User: The target is the bacterial DEAD-box ATP-dependent RNA helicase RhpA: MSFDSLGLSQPILRAIKELGYEKASPIQEQAIPAVIEGRDVMAAAQTGTGKTAGFALPLIQNLDNGTRVKSNHIRALILTPTRELAAQVHESVFKYSVHLPLTSQCVYGGVKINPQMMKLRKGCDVMVATPGRLLDLYQQNAIKFSQLEVLVLDEADRMLDMGFYRDIKKILDLLPEKRQNLLFSATFSNEIRDLAKGLVNDPVEVSVTPPNSTTALVEQSIYLADKKQKPAMLAKLIHDGNWKQVLVFSRTKHGANRLARYLEGQNITALAIHGNKSKVLARPRWLTLKVVKFAYWSPPISPPAVWTSLSCRRWSTSTCQTYLKTTCTVSAVRVARVKQVMLTHWFVLTKQKSCFLSSA

The starting minibinder is: SIKEEAEEMIVDIVMTYKMLGDPDMHFETSLIFAEFVYEIADDKERSLKILEMNIPKIKNPEILKEHKEVYEAIYSDN

Predicted structure:
Amino acid sequence: MSFDSLGLSQPILRAIKELGYEKASPIQEQAIPAVIEGRDVMAAAQTGTGKTAGFALPLIQNLDNGTRVKSNHIRALILTPTRELAAQVHESVFKYSVHLPLTSQCVYGGVKINPQMMKLRKGCDVMVATPGRLLDLYQQNAIKFSQLEVLVLDEADRMLDMGFYRDIKKILDLLPEKRQNLLFSATFSNEIRDLAKGLVNDPVEVSVTPPNSTTALVEQSIYLADKKQKPAMLAKLIHDGNWKQVLVFSRTKHGANRLARYLEGQNITALAIHGNKSKVLARPRWLTLKVVKFAYWSPPISPPAVWTSLSCRRWSTSTCQTYLKTTCTVSAVRVARVKQVMLTHWFVLTKQKSCFLSSA
Amino acid sequence: SIKEEAEEMIVDIVMTYKMLGDPDMHFETSLIFAEFVYEIADDKERSLKILEMNIPKIKNPEILKEHKEVYEAIYSDN
């Protein structure tokens, strides 16, 4: 179905034609008319389904109604789980609205708040935000919600999995009761259904659940190594695999610092990340995280796969830990490739009986 | 910021295992994420909320035990 038949105005149709959009996706065909009519929407949609256009195009059209935004006010709020998603959604909103007299702003944590507050003094029609930074703006008296016409929760299940449930509830309490609400989530857990009960009124329910084909996005390997060899094996895996971004979990801050220094000596850019707060309680069970960025190397791609032949086709940590507990003085490196990110997990597993009996 | 890059990377991993329908790996990586939120992001309330939402869904008894132990350790910390 073409976008022309969905009720979109000419300035928006021109913008999406300039972007090369030709046919509406199933989520867009269902959501766009419902949003234009002022209905609340609950949509089950995954990334890559065109969901952003499904809520943003009709939202932008509905805001083009002659209302002028006041200083420090917003008229639409799109909540997203991460900085990266917030930037992507904002870019789309900007591109869709290029032929309209609407302004938009993106706000998120991890950057200075003052420039975001200064830009908001003019007001903006559409704000894309992460939950925490939105609340920070409110607490600084930088944002007002009395002109809000529409709320979007984008990737609501991901926001809940990131622990933002209480932040979202706080935000909802600050918003005007009379508003349009759009809820987008890949899954509808009991928590999402509870959230929807207090959020949406008589919603149009949209479901476009194509089977995902992401099974090739995750690979896992177990590499058994002597404790002293673990740093050298990790460096070799990174070089041989030409890994660009690697996240390494280490048990201790000292161990993470040592590994970072070792990797730097192997021409692998490495940074250790620690909590700055002292924790007095026993923490041998908590991992200290390290982010590793890759120095330039072009070795042939050939990670050692010999360890994956240990009968763990869908290895869980607990299953492979049981196997590894039968071997004395053996450490393991768990490696998972998730999209463009390599996850490694440092742990030392010894079978106490084996080590006690054999080498003491 | 490096801390926020790490947060996004861990969340991508957690969500990928959820989409694949691998509950053991989903909850194991979510536990790592909850520990990251507590230690690195310095956000006790968010960390406890992740664990509170996970615990009733976990069927694997070893993973459930780990969640409860981490929850109690974080909850008891000042």

Advisor: All structures and binding effects discussed here are computed, not measured.

User: Would histidine in place of Met25 hurt the binder's grip?

Advisor: No, predicted binding holds steady. In helix 2, methionine grazes the target's Gln220 and Arg334, while histidine rests against Arg314 and Trp315 and hydrogen-bonds to the latter's backbone. These contacts bring no evident gain, so the starting design remains the parent.

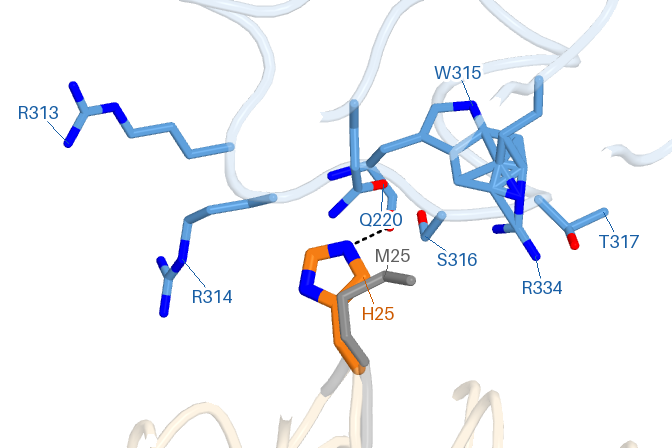
Histidine (orange) in place of Met25 (gray), with target residues including Arg314 and Trp315 in blue. Dashes in these pictures mark polar contacts in a single prediction; the text follows the consensus of the predictions, so the two can differ.

User: Should methionine in place of Glu28 go into affinity maturation?

Advisor: It is optional, as modelled binding seems unaffected. This helix 2 glutamate only brushes the target's Arg334, and methionine finds no lasting partner. The parent stays.

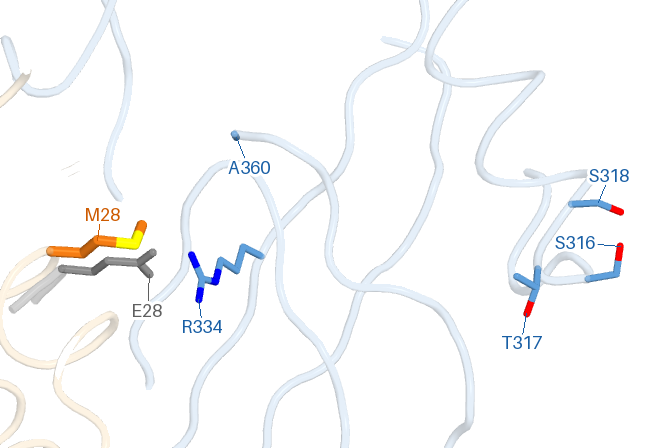
Methionine in place of Glu28, with target Ser316 and Arg334.

User: How would binding shift with tryptophan in place of Arg46?

Advisor: It is predicted to weaken, so arginine stays. From helix 3, Arg46 hydrogen-bonds to the backbone of the target's Met162 and lies against Phe164. The candidate cannot be placed reliably, so a poor fit for the bulky ring is only an inference.

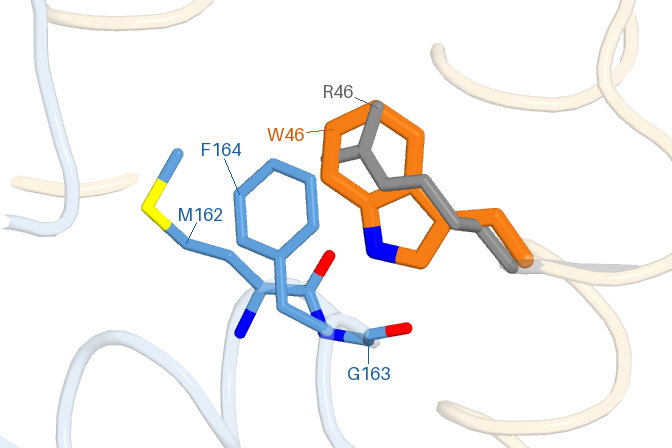
Tryptophan in place of Arg46, overlaid on the parent's pose, with target Met162, Gly163 and Phe164.

User: Do lysine in place of Thr16 and tyrosine in place of Glu28 strengthen or weaken the complex?

Advisor: Neither, by prediction, and the parent stands. In helix 1, lysine keeps threonine's contact with the target's Val218 but not Val338. Tyrosine skims target Trp286, which the binder's Ile32 also meets as the pose shifts.

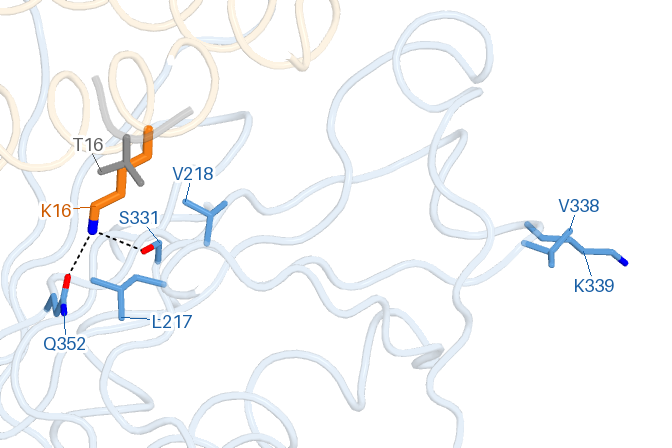
Lysine in place of Thr16, with target Val218 and Val338.

User: Would asparagine in place of Lys49 hurt the grip?

Advisor: No, it is predicted to improve it. This helix 3 lysine touches the target's Tyr165 but puts a positive charge near Arg166. Neutral asparagine nestles against Arg166 and Gly163, hydrogen-bonding to the glycine's backbone. Relief of repulsion plausibly helps, and this candidate becomes the parent.

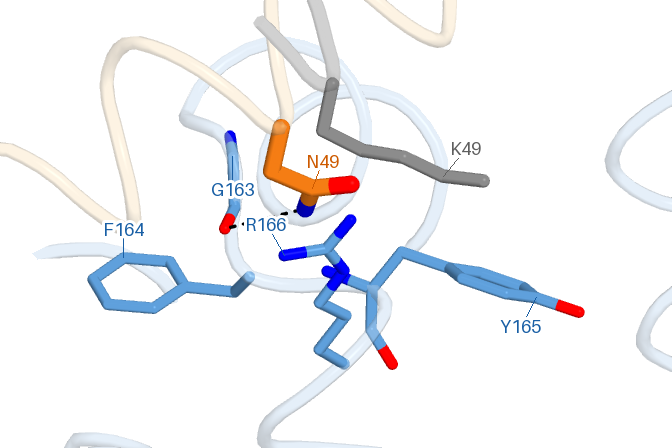
Asparagine in place of Lys49, with target Gly163, Tyr165 and Arg166.

User: Should aspartate in place of Glu45 and leucine in place of Asp77 go forward?

Advisor: They are optional: computed binding is similar, and the parent stays. Shortening residue 45 in helix 3 sacrifices a salt bridge to target Lys170, while loop residue 77 trades target Val280 for Lys279. The binder's Asn49 also loses its hydrogen bond, suggesting that bond is dispensable.

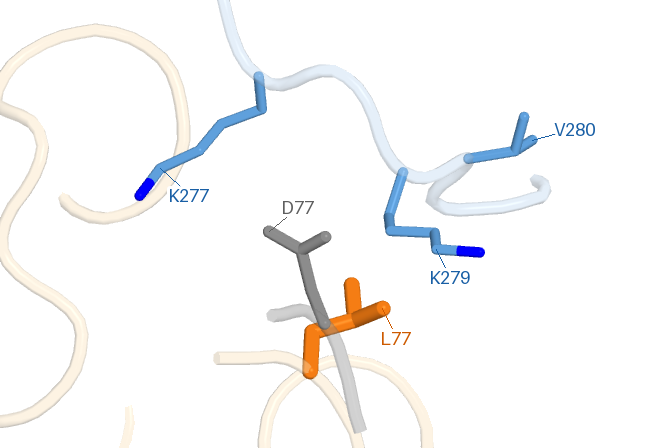
Leucine in place of Asp77, with target Lys279 and Val280.

User: How would binding shift with arginine in place of Lys3 and proline in place of Glu5?

Advisor: It would probably not shift, the predictions say, so neither is kept. Both sit early in helix 1, with little target contact before or after. The binder repositions, its Phe36 gaining target Leu289 and its Ile13 losing Val338.

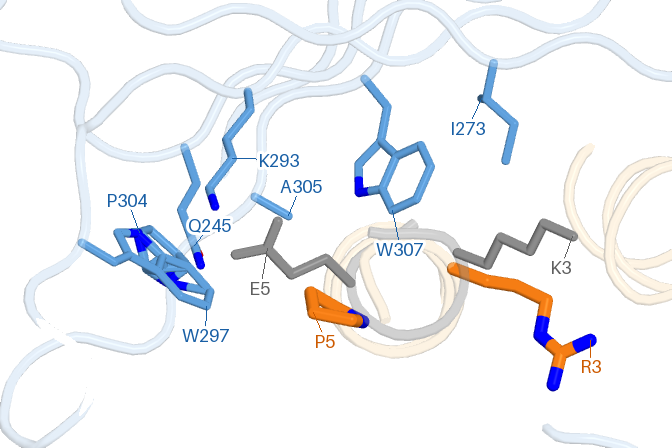
Arginine in place of Lys3 and proline in place of Glu5, with target Gln245, Ile273 and Lys293.

User: Does arginine in place of Lys18 strengthen or weaken the complex?

Advisor: It strengthens the modelled complex and joins the parent. From helix 1, lysine forms a salt bridge with the target's Asp161. Arginine bridges both Asp157 and Asp161 and hydrogen-bonds to Thr187, probably because its broad, charged tip can span this acidic patch.

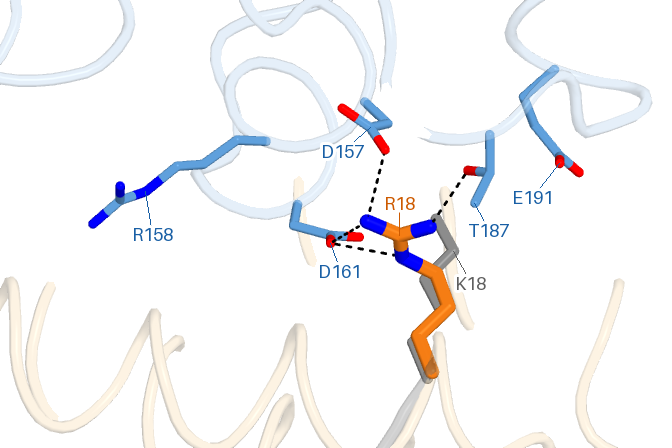
Arginine in place of Lys18, with target Asp157, Asp161 and Thr187.

User: Would tryptophan in place of Phe33 and aspartate in place of Glu35 hurt the grip?

Advisor: Yes, predicted binding weakens greatly, and both are dropped. In the parent's helix 2, Phe33 meets target Met162, while Glu35 touches target Leu281 and pairs with Arg283. The candidate has no dependable pose. Added bulk or shortened reach could be responsible, but the two cannot be separated.

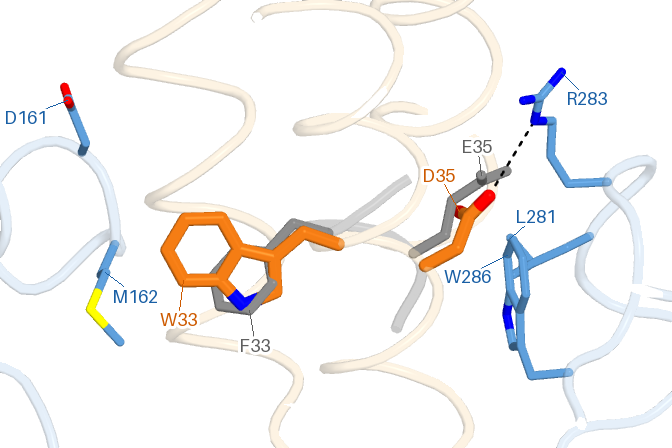
Tryptophan in place of Phe33 and aspartate in place of Glu35, with target Met162 and Arg283.

User: Should histidine in place of Ile50 and glutamine in place of Glu52 enter affinity maturation?

Advisor: No, together they seem to undermine predicted binding severely. In helix 3, Ile50 covers the target's Met162 and Gly163, whereas histidine hydrogen-bonds to the Asp161 backbone. Glutamine reduces a salt bridge with target Arg166 to a hydrogen bond. Lost nonpolar packing, lost charge pairing or both may be the cause.

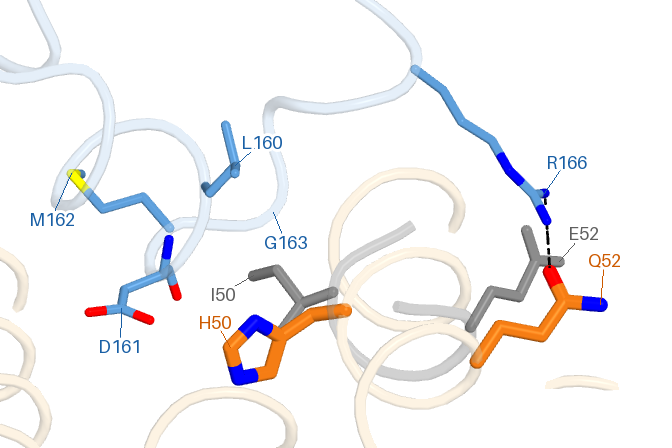
Histidine in place of Ile50 and glutamine in place of Glu52, with target Asp161, Met162 and Arg166.

User: How would binding shift with arginine in place of Met15?

Advisor: It is expected to weaken, so methionine stays. This helix 1 residue lies against the target's Arg158 and Asp161. Arginine gains a salt bridge to Glu155 but brings positive charge beside Arg158, which loses its bridge to the binder's Asp12. That disruption likely outweighs the gain.

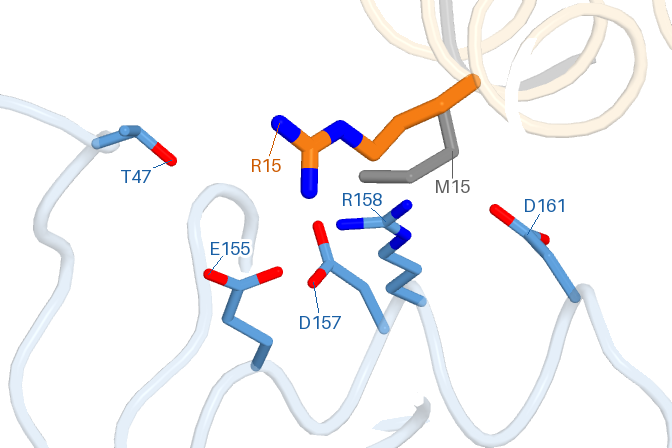
Arginine in place of Met15, with target Glu155 and Arg158.

User: Does glutamine in place of Glu4 strengthen or weaken the complex?

Advisor: It does neither in the predictions, leaving the parent unchanged. A salt bridge from helix 1 to the target's Arg83 becomes a hydrogen bond, which apparently suffices.

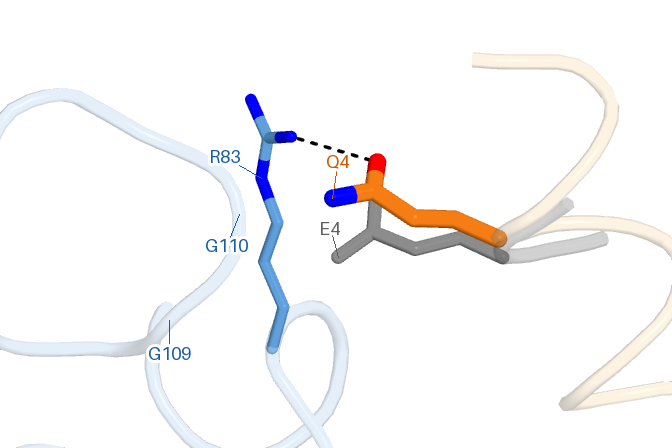
Glutamine in place of Glu4, with target Arg83.

User: Would leucine in place of Met9 and alanine in place of Ile10 hurt the grip?

Advisor: No, computed binding holds steady, and the parent stays. Both original helix 1 residues press against the target's Leu247, with Met9 also reaching Leu289 and Val341. Their replacements make only glancing contact, so the contacts do not explain this tolerance.

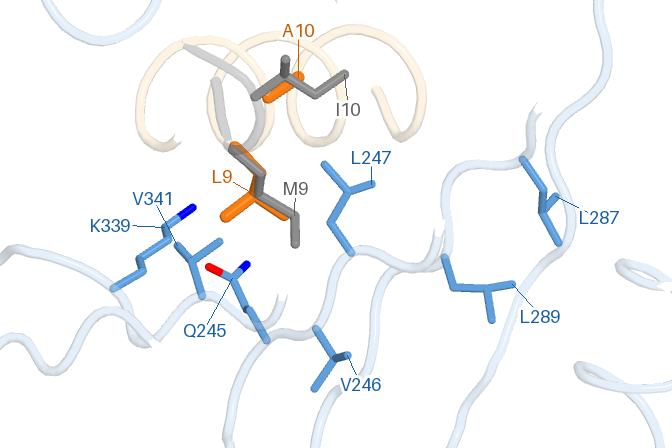
Leucine in place of Met9 and alanine in place of Ile10, with target Leu247 and Val341.

User: Should glutamate in place of Arg46 go forward?

Advisor: No, it seems to undermine modelled binding badly. Arginine lies along target residues Met162 to Phe164, donating a hydrogen bond to the backbone. No reliable pose emerges with glutamate, but like tryptophan, it may be unable to reproduce arginine's reach and bonding geometry.

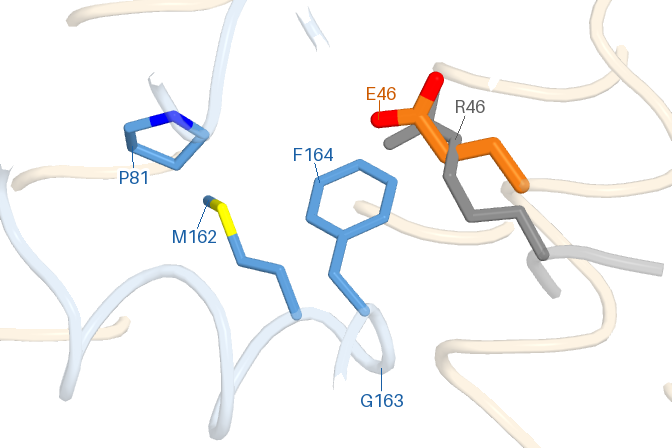
Glutamate in place of Arg46, with target Met162, Gly163 and Phe164.

User: How would binding shift with leucine in place of Phe33 and arginine in place of Lys57?

Advisor: It is predicted to strengthen, and both enter the parent. Leucine touches the target's Met162 more lightly than phenylalanine does, while arginine in helix 3 preserves lysine's salt bridge to Glu191. The binder's Ile2 gains target Val291. These small changes do not clearly explain the improvement or single out either substitution.

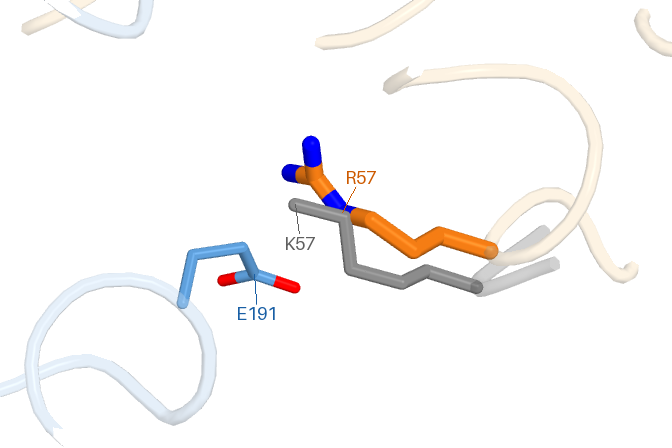
Arginine in place of Lys57, with target Glu191.

User: Do glycine in place of Thr16 and leucine in place of Ala41 strengthen or weaken the complex?

Advisor: They strengthen the predicted complex, and both are kept. Glycine retains only a trace of threonine's contact with target Val218, and residue 41 in helix 2 has no stable target partner either way. The binder shifts, bringing its Glu5, Ala6 and Met9 to the target's Gln245, Leu247 and Thr350, respectively. This reseating may explain the gain, though either substitution could drive it.

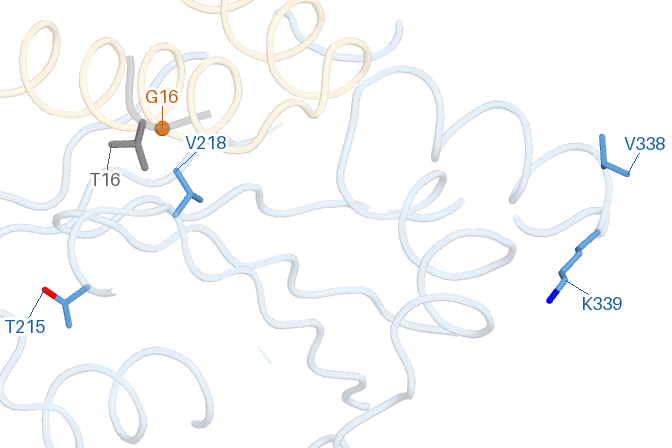
Glycine in place of Thr16, with target Val218 and Val338.

User: Which design comes out best overall?

Advisor: That candidate, which is predicted to bind far better than the start. It carries Gly16, Arg18, Leu33, Leu41, Asn49 and Arg57: SIKEEAEEMIVDIVMGYRMLGDPDMHFETSLILAEFVYEILDDKERSLNILEMNIPRIKNPEILKEHKEVYEAIYSDN

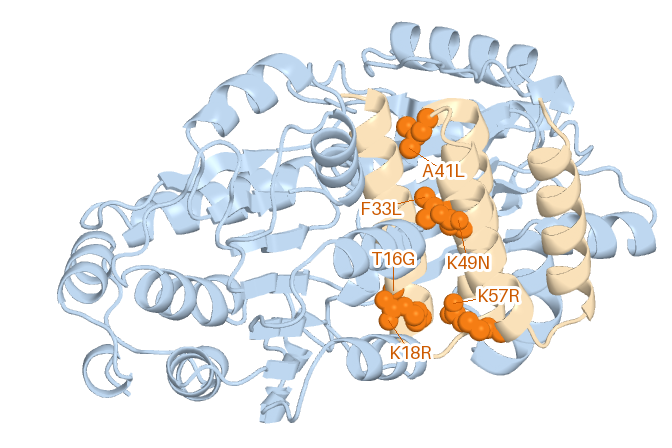
The final complex, with the target pale blue, the binder pale orange and side chains that differ from the start as orange spheres.

User: What does this target want from a binder?

Advisor: The predictions favor a close match to the target's stretch from Asp157 to Arg166. On binder helix 1, that means arginine at 18 for the two aspartates and uncharged methionine at 15 beside target Arg158. On helix 3, it means arginine at 46 against the target backbone and neutral asparagine at 49 beside Arg166.

On evidence from pairs only, they also favor keeping the binder's nonpolar Ile50 and acidic Glu35 and Glu52, and adopting Leu33 with Arg57 and Gly16 with Leu41. Binder positions 3, 4, 5, 9, 10, 25, 28, 45 and 77 tolerate the substitutions tried.

The predictions disfavor positive charge at 15 or 49, tryptophan or glutamate at 46, tryptophan at 33 with aspartate at 35, and histidine at 50 with glutamine at 52.